# Mutations in an antibody Fv modelled against a phage tail assembly protein

Target, a phage tail assembly protein from Gammaproteobacteria: MMTTEITLDHPIEHNGEMINTLHMRRPKVKDMMRVQQLNAAKTAEQREAKMFINLCEITPEFLEEMDMADYFKLQQAYSGFLPSRSQLQEN

Starting Fv, with heavy chain (HC) and light chain (LC) each numbered sequentially: VH: QVQLQQSDAELVKPGASVKISCKASGYNITSFTMHWVKQKPEQGLEWIGYIDPYDGYTKYNEKFKGKATLTADKSSSTAYMQLNSLTSEDSAVYFCKMSLIDYWGQGTTLTVSS VL: DIVMTQSQKFMSTSLGNRVSVTCKASQNVRHSFAWFQQKPGQSPKTLIYSVEFQKSGVPDRFTGSGSGTDFTLTINNVQSEDLAEYFCQQSYSLPRTFGGGTKLEIK

Predicted starting complex, target first:
Amino acid sequence: MMTTEITLDHPIEHNGEMINTLHMRRPKVKDMMRVQQLNAAKTAEQREAKMFINLCEITPEFLEEMDMADYFKLQQAYSGFLPSRSQLQEN
Amino acid sequence: QVQLQQSDAELVKPGASVKISCKASGYNITSFTMHWVKQKPEQGLEWIGYIDPYDGYTKYNEKFKGKATLTADKSSSTAYMQLNSLTSEDSAVYFCKMSLIDYWGQGTTLTVSS
Amino acid sequence: DIVMTQSQKFMSTSLGNRVSVTCKASQNVRHSFAWFQQKPGQSPKTLIYSVEFQKSGVPDRFTGSGSGTDFTLTINNVQSEDLAEYFCQQSYSLPRTFGGGTKLEIK
């Protein structure tokens, strides 16, 4: 299974364990479809959070404890799996 | 790719000690806590404790304090569990498992017999 | 310690049926709850984490549901390879604790 490692700048003590590092699975269309179906009436931010819960295999409670700078790292890791606009526009 | 390889089955006498190893490959051992679990057919699964290989910090189930000692060697990517003062009640399969990615070792069978 | 109770030790079913395995926690474990499958002679593997999320590679016919203290693993369209023991685990507090397991037999 291919994953991207994310080292937290602000480690979290969660449920009696210190968590320093998350691993984000490479997203598939199936992952997106599951999140959209479950969160169709919710905000884009809530759908994004559910995607990270799924891809990092964490709990909602863990995600809520994250420093926002580390949450930004999740966003950057997710973006890194996707092609850029320039790559999509090539011949 | 990612694997947890445990040491071979052990047959030991009561009163002895044993050290079970769990070698991680395919990732950095310091990225996860390593948990240990005991399994007996009629008693199910019991959590023993964990070690954080990053700094050596440990937590134990109170039931296993004094019985189990968890250590890790970052340079060899190996976690260890030492079991002391063995009795027949310690005969079981012992698993190592990573926390967040949830990979399990193949198990190490320990048999304590007179 | 949080006690995890699986009231059914054995279940028997036929290919293609739907079965439900239940687990009750002695206190609220939030979403820190998982289901494991152990086939004969193998180590456990995670099926469901965070109550409802399928581990990567787990067939869609395995679903998890519940909240707080009452949890269900549902296996739709049971296949012969689903012969296994299923147990729940809470990871909300230390010590981590497991249910006693439910053995599924396929007729």

All structures and binding changes described here come from computational prediction of each variant's interface, and none is measured.

## HC Tyr50 to Phe

For the HC Tyr50 to Phe variant, the predicted strength of binding persists. In CDR-H2, Tyr50 lies against target Gly16 and Glu17 and hydrogen bonds to the Gly16 backbone. Phe loses that bond but keeps both ring contacts, suggesting that the hydroxyl is dispensable. The working design retains Tyr.

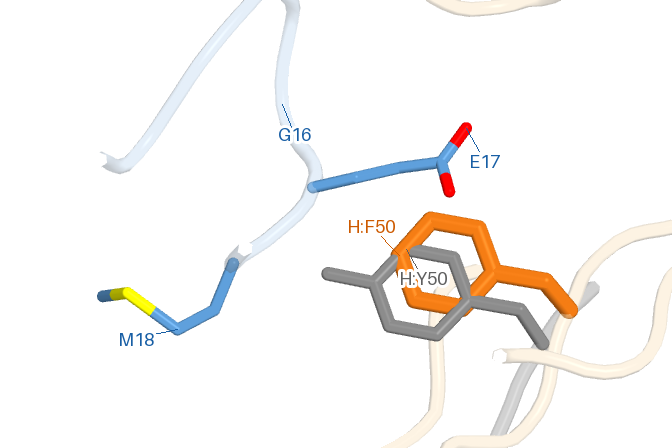
HC Tyr50 to Phe beside target Gly16, Glu17 and Met18, with the old side chain gray, the new one orange and target residues blue. Here and below, any dashes link polar atoms that lie close in one sampled model; the text follows the consensus of the predictions, so the two can differ.

## LC Gln54 to Arg

Changing LC Gln54 to Arg is predicted to reduce binding. This CDR-L2 glutamine hydrogen bonds to Arg34 in a target helix. The mutation replaces a neutral partner with a nearby positive charge, so repulsion probably contributes to the loss. Gln stays.

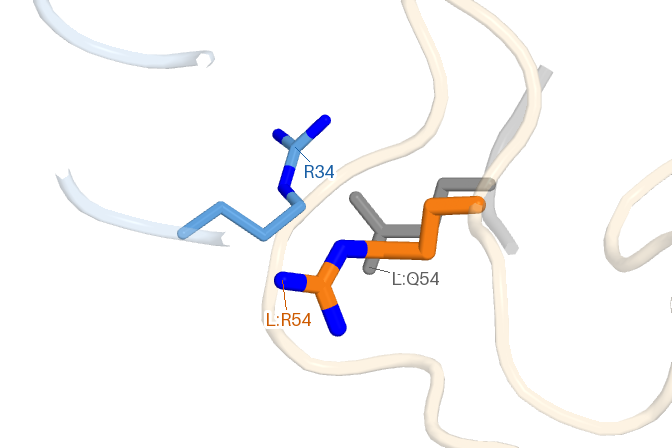
LC Gln54 to Arg, shown with target Arg34.

## HC Ser99 to Phe

The HC Ser99 to Phe variant keeps its modelled affinity. Ser99, in CDR-H3, hydrogen bonds to target Glu17, whereas Phe rests against Glu17 and Ile19. LC Gln54 also gains a packing contact with target Arg34. The added packing may offset the lost bond, and the mutation is not carried forward.

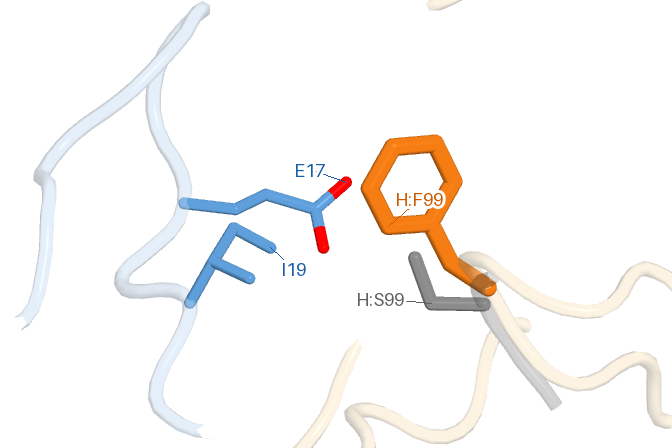
HC Ser99 to Phe, shown with target Glu17 and Ile19.

## HC Ile101 to Leu

With HC Ile101 to Leu, the binder is predicted to perform like the working design. At this CDR-H3 position both isomers touch target His23, so moving the side-chain branch appears to matter little. The working design is unchanged.

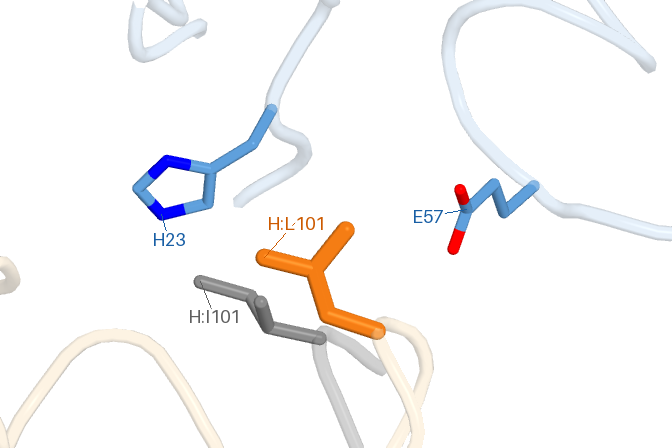
HC Ile101 to Leu, shown with target His23 and Glu57.

## HC Asp102 to His and LC Arg30 to Lys

For the variant combining HC Asp102 to His with LC Arg30 to Lys, the computed strength of binding grows. Asp102 in CDR-H3 has no stable target contact, while His reaches target Glu57. In CDR-L1, Lys preserves the contact that Arg makes with target Glu61.

Replacing a carboxylate near Glu57 with a side chain that can lie against it is a plausible benefit, but neither mutation is tested alone. Both enter the working design.

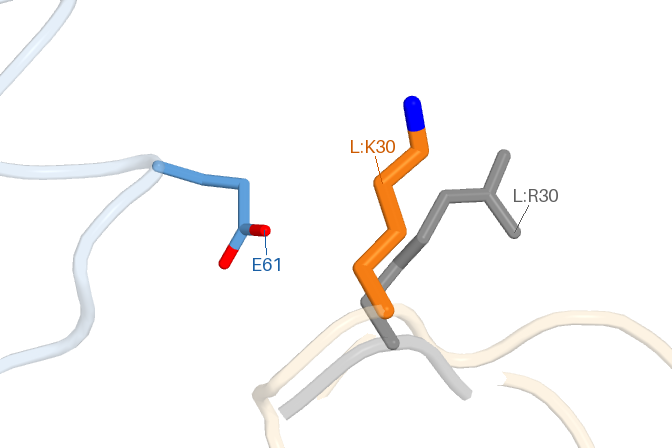
LC Arg30 to Lys, shown with target Glu61.

## HC Ser31 to Asn and HC Tyr50 to Arg

Together, HC Ser31 to Asn and HC Tyr50 to Arg are predicted to reduce binding sharply. In CDR-H1, Asn31 keeps the serine's hydrogen bond to target Glu5 and its contact with Thr21, but loses His23. Arg50 still bonds to the target Gly16 backbone but gives up the ring's packing against Glu17, which HC Thr33 now touches.

Farther away, LC Tyr49 loses a hydrogen bond to target Asn54, LC Ser50 its bond to the target Ile58 backbone, and LC Phe53 its contact with target Lys50. This spread suggests a shifted binding position that cannot be assigned to either mutation. Neither is kept.

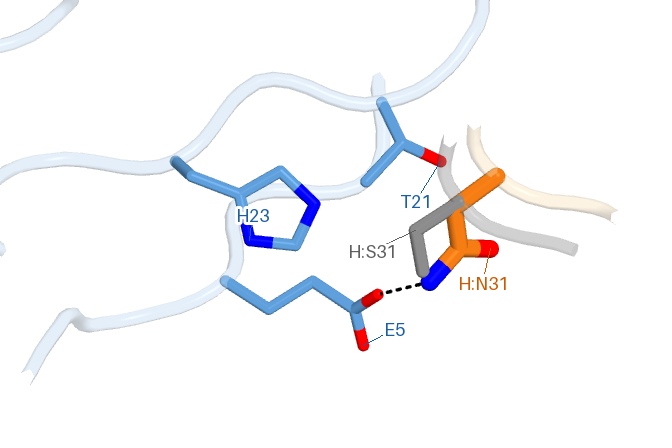
HC Ser31 to Asn, shown with target Glu5, Thr21 and His23.

## HC Phe32 to Val and LC Ser50 to Met

The variant with HC Phe32 to Val and LC Ser50 to Met loses much of its predicted affinity. Phe32 in CDR-H1 lies against target His23, which the shorter Val only grazes. In CDR-L2, Met50 touches target Ile53, Ile58 and Thr59 but lacks the serine's hydrogen bond to the Ile58 backbone.

HC Tyr27 gains a hydrogen bond to target His23, and LC His31 a contact with target Thr59. However, LC Glu52 loses its salt bridge to target Lys50, and LC Phe53 leaves target Lys50 and Ile53. Met may displace CDR-L2, although Val could also contribute. Both mutations are dropped.

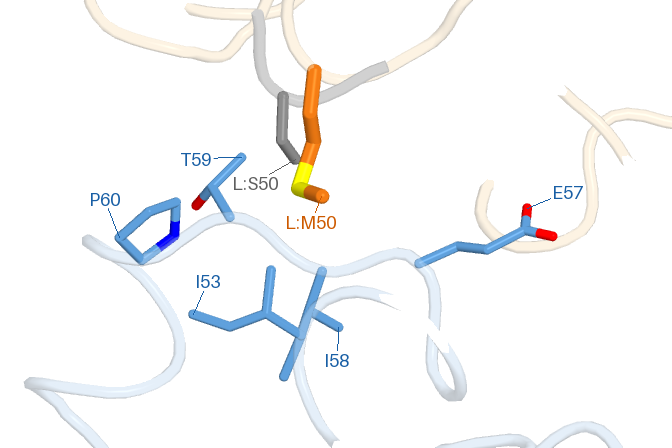
LC Ser50 to Met, shown with target Ile53, Glu57, Ile58, Thr59 and Pro60.

## LC Lys30 to His

With LC Lys30 to His, the binder is expected to match the working design. His maintains the contact with target Glu61, though LC Phe53 loses touch with target Lys50. A full positive charge therefore seems unnecessary at LC position 30. Lys is retained.

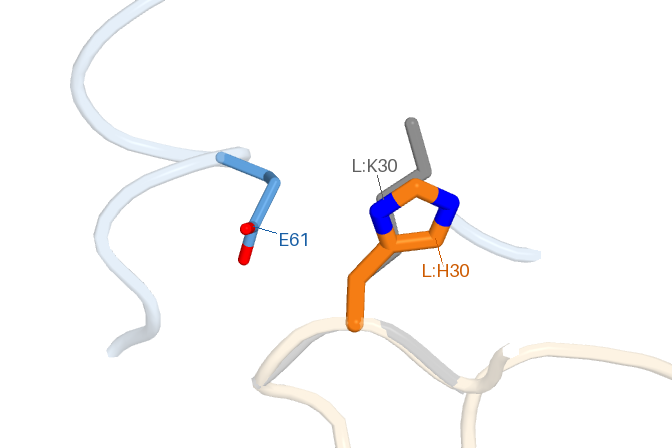
LC Lys30 to His, shown with target Glu61.

## HC Phe32 to Leu

For the HC Phe32 to Leu variant, the modelled strength of binding holds steady. Leu reaches target His23 as Phe does and as Val scarcely did, suggesting that this contact needs reach more than aromaticity. Phe remains in the working design.

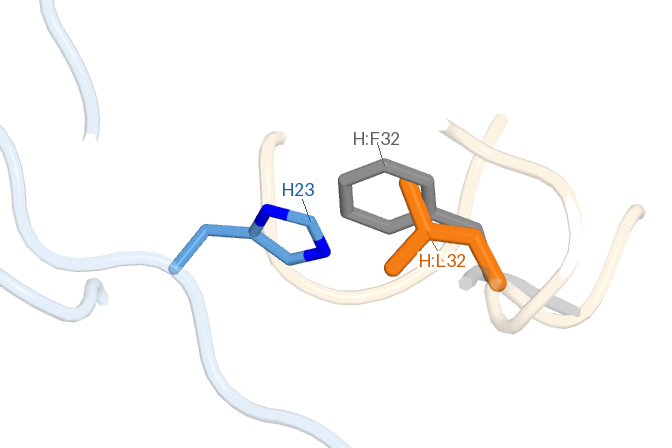
HC Phe32 to Leu, shown with target His23.

## HC Ile101 to Pro

Changing HC Ile101 to Pro is predicted to enhance binding. In the current working design, Ile101 only brushes target Glu57, whereas Pro sits against both His23 and Glu57. Its neighbors also engage: HC Leu100 contacts target Ile58, and the HC His102 backbone hydrogen bonds to target Glu57.

Proline restricts the backbone and may hold CDR-H3 in a better-fitting shape, which would also explain why Leu brought no gain here. Pro joins the working design.

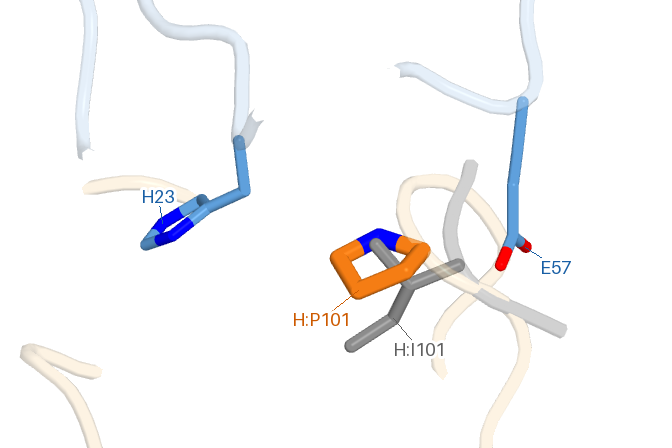
HC Ile101 to Pro, shown with target His23 and Glu57.

## LC Ser50 to Phe

The LC Ser50 to Phe variant loses predicted affinity by a large margin. The ring contacts target Glu57, Ile58 and Thr59, but the hydrogen bond to the Ile58 backbone disappears. So do the packing contacts of HC Pro101 with target His23 and of LC Tyr49 with target Asn54.

This isolated mutation echoes the variant containing Met50. The site seems to suit a small hydrogen-bonding residue, with extra bulk disturbing the surrounding fit. Ser stays.

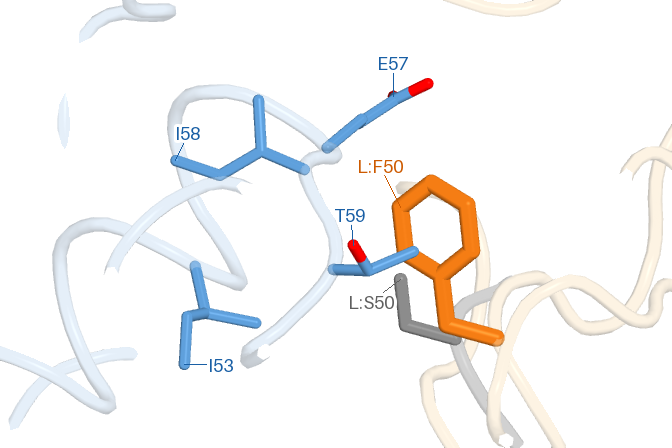
LC Ser50 to Phe, shown with target Ile53, Glu57, Ile58 and Thr59.

## LC Arg96 to Glu

With LC Arg96 to Glu, the binder is predicted to fall far below the working design. Arg96 in CDR-L3 lies against target Asn15, hydrogen bonds to its backbone and forms a salt bridge with Glu17. Glu loses all of these and places a negative charge near Glu17, which likely accounts for the drop. HC Thr33 gains contact with target Glu17, while HC Pro101 leaves target His23. Arg is retained.

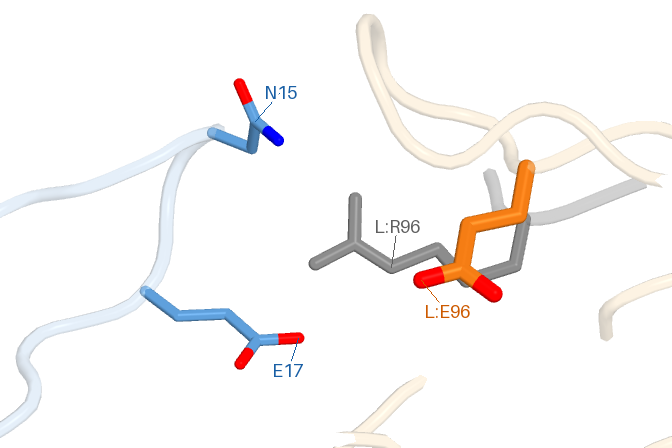
LC Arg96 to Glu, shown with target Asn15 and Glu17.

## LC Ser91 to Asp

For the LC Ser91 to Asp variant, the computed strength of binding is about the same. This CDR-L3 residue hydrogen bonds to target Asn15 through its own backbone, which Asp does equally. That probably explains the tolerance, and the working design keeps Ser.

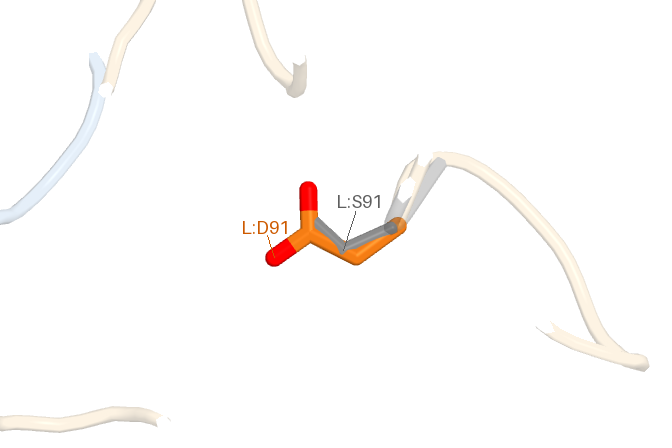
Close-up of LC Ser91 to Asp, with no target residue near enough to be drawn.

## LC Tyr49 to Phe

Changing LC Tyr49 to Phe enhances binding in the model. This framework tyrosine lies against target Asn54 and Glu57 and hydrogen bonds to both the side chain and backbone of Asn54. Phe keeps the packing and loses the bonds, so the contacts do not explain the gain. Phe is carried forward.

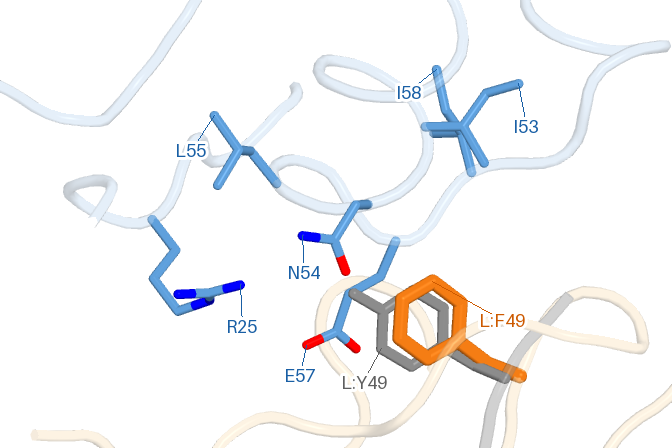
LC Tyr49 to Phe, shown with target Arg25, Ile53, Asn54, Leu55, Glu57 and Ile58.

## LC His31 to Gln and LC Arg96 to Gln

The variant with LC His31 to Gln and LC Arg96 to Gln loses predicted affinity. In CDR-L1, Gln31 preserves the packing against target Pro60 and Glu61 and hydrogen bonding to Glu61, but loses the bond made by the His31 backbone. Gln96 gives up the arginine's interactions with target Asn15 and only skims Glu17, without a salt bridge.

New contacts from LC Glu52 and Phe53 to target Leu38, and from LC Gln54 to target Arg34, apparently do not compensate. Losing Arg96 is a plausible cause given the Glu96 result, but this variant does not separate the mutations. Neither is kept.

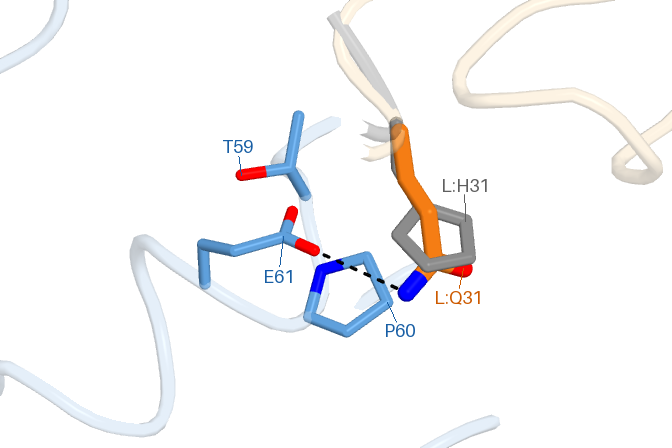
LC His31 to Gln, shown with target Thr59, Pro60 and Glu61.

## Final design

The best design overall carries HC Ile101 to Pro, HC Asp102 to His, LC Arg30 to Lys and LC Tyr49 to Phe. It is predicted to bind far better than the starting Fv, and its interface is modelled with confidence.

Final sequence: VH: QVQLQQSDAELVKPGASVKISCKASGYNITSFTMHWVKQKPEQGLEWIGYIDPYDGYTKYNEKFKGKATLTADKSSSTAYMQLNSLTSEDSAVYFCKMSLPHYWGQGTTLTVSS VL: DIVMTQSQKFMSTSLGNRVSVTCKASQNVKHSFAWFQQKPGQSPKTLIFSVEFQKSGVPDRFTGSGSGTDFTLTINNVQSEDLAEYFCQQSYSLPRTFGGGTKLEIK

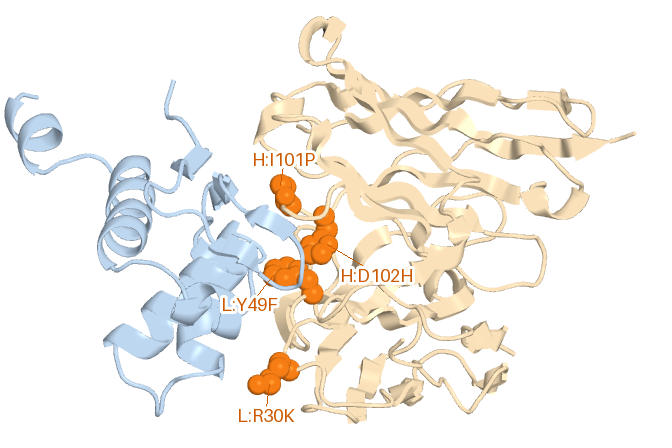
The whole final complex, with the target pale blue, the binder pale orange and side chains that differ from the start as orange spheres.

## What the target wants from a binder

At target Asn15 and Glu17, the predictions favor Arg at LC 96, which supplies both a hydrogen bond and a salt bridge. Beside it, HC 50 accepts either Tyr or Phe, while HC 99 and LC 91 tolerate the substitutions tried.

Along target Asn54 to Glu61, they favor Phe at LC 49, a small hydrogen-bonding Ser at LC 50, and Pro at HC 101 reaching both His23 and Glu57. His at HC 102 and Lys at LC 30 are supported as a pair, although His also serves at LC 30. Target His23 is contacted by either Phe or Leu at HC 32, and target Arg34 suits a neutral Gln at LC 54.

The predictions disfavor bulk at LC 50, a negative charge facing target Glu17 and a positive charge facing target Arg34.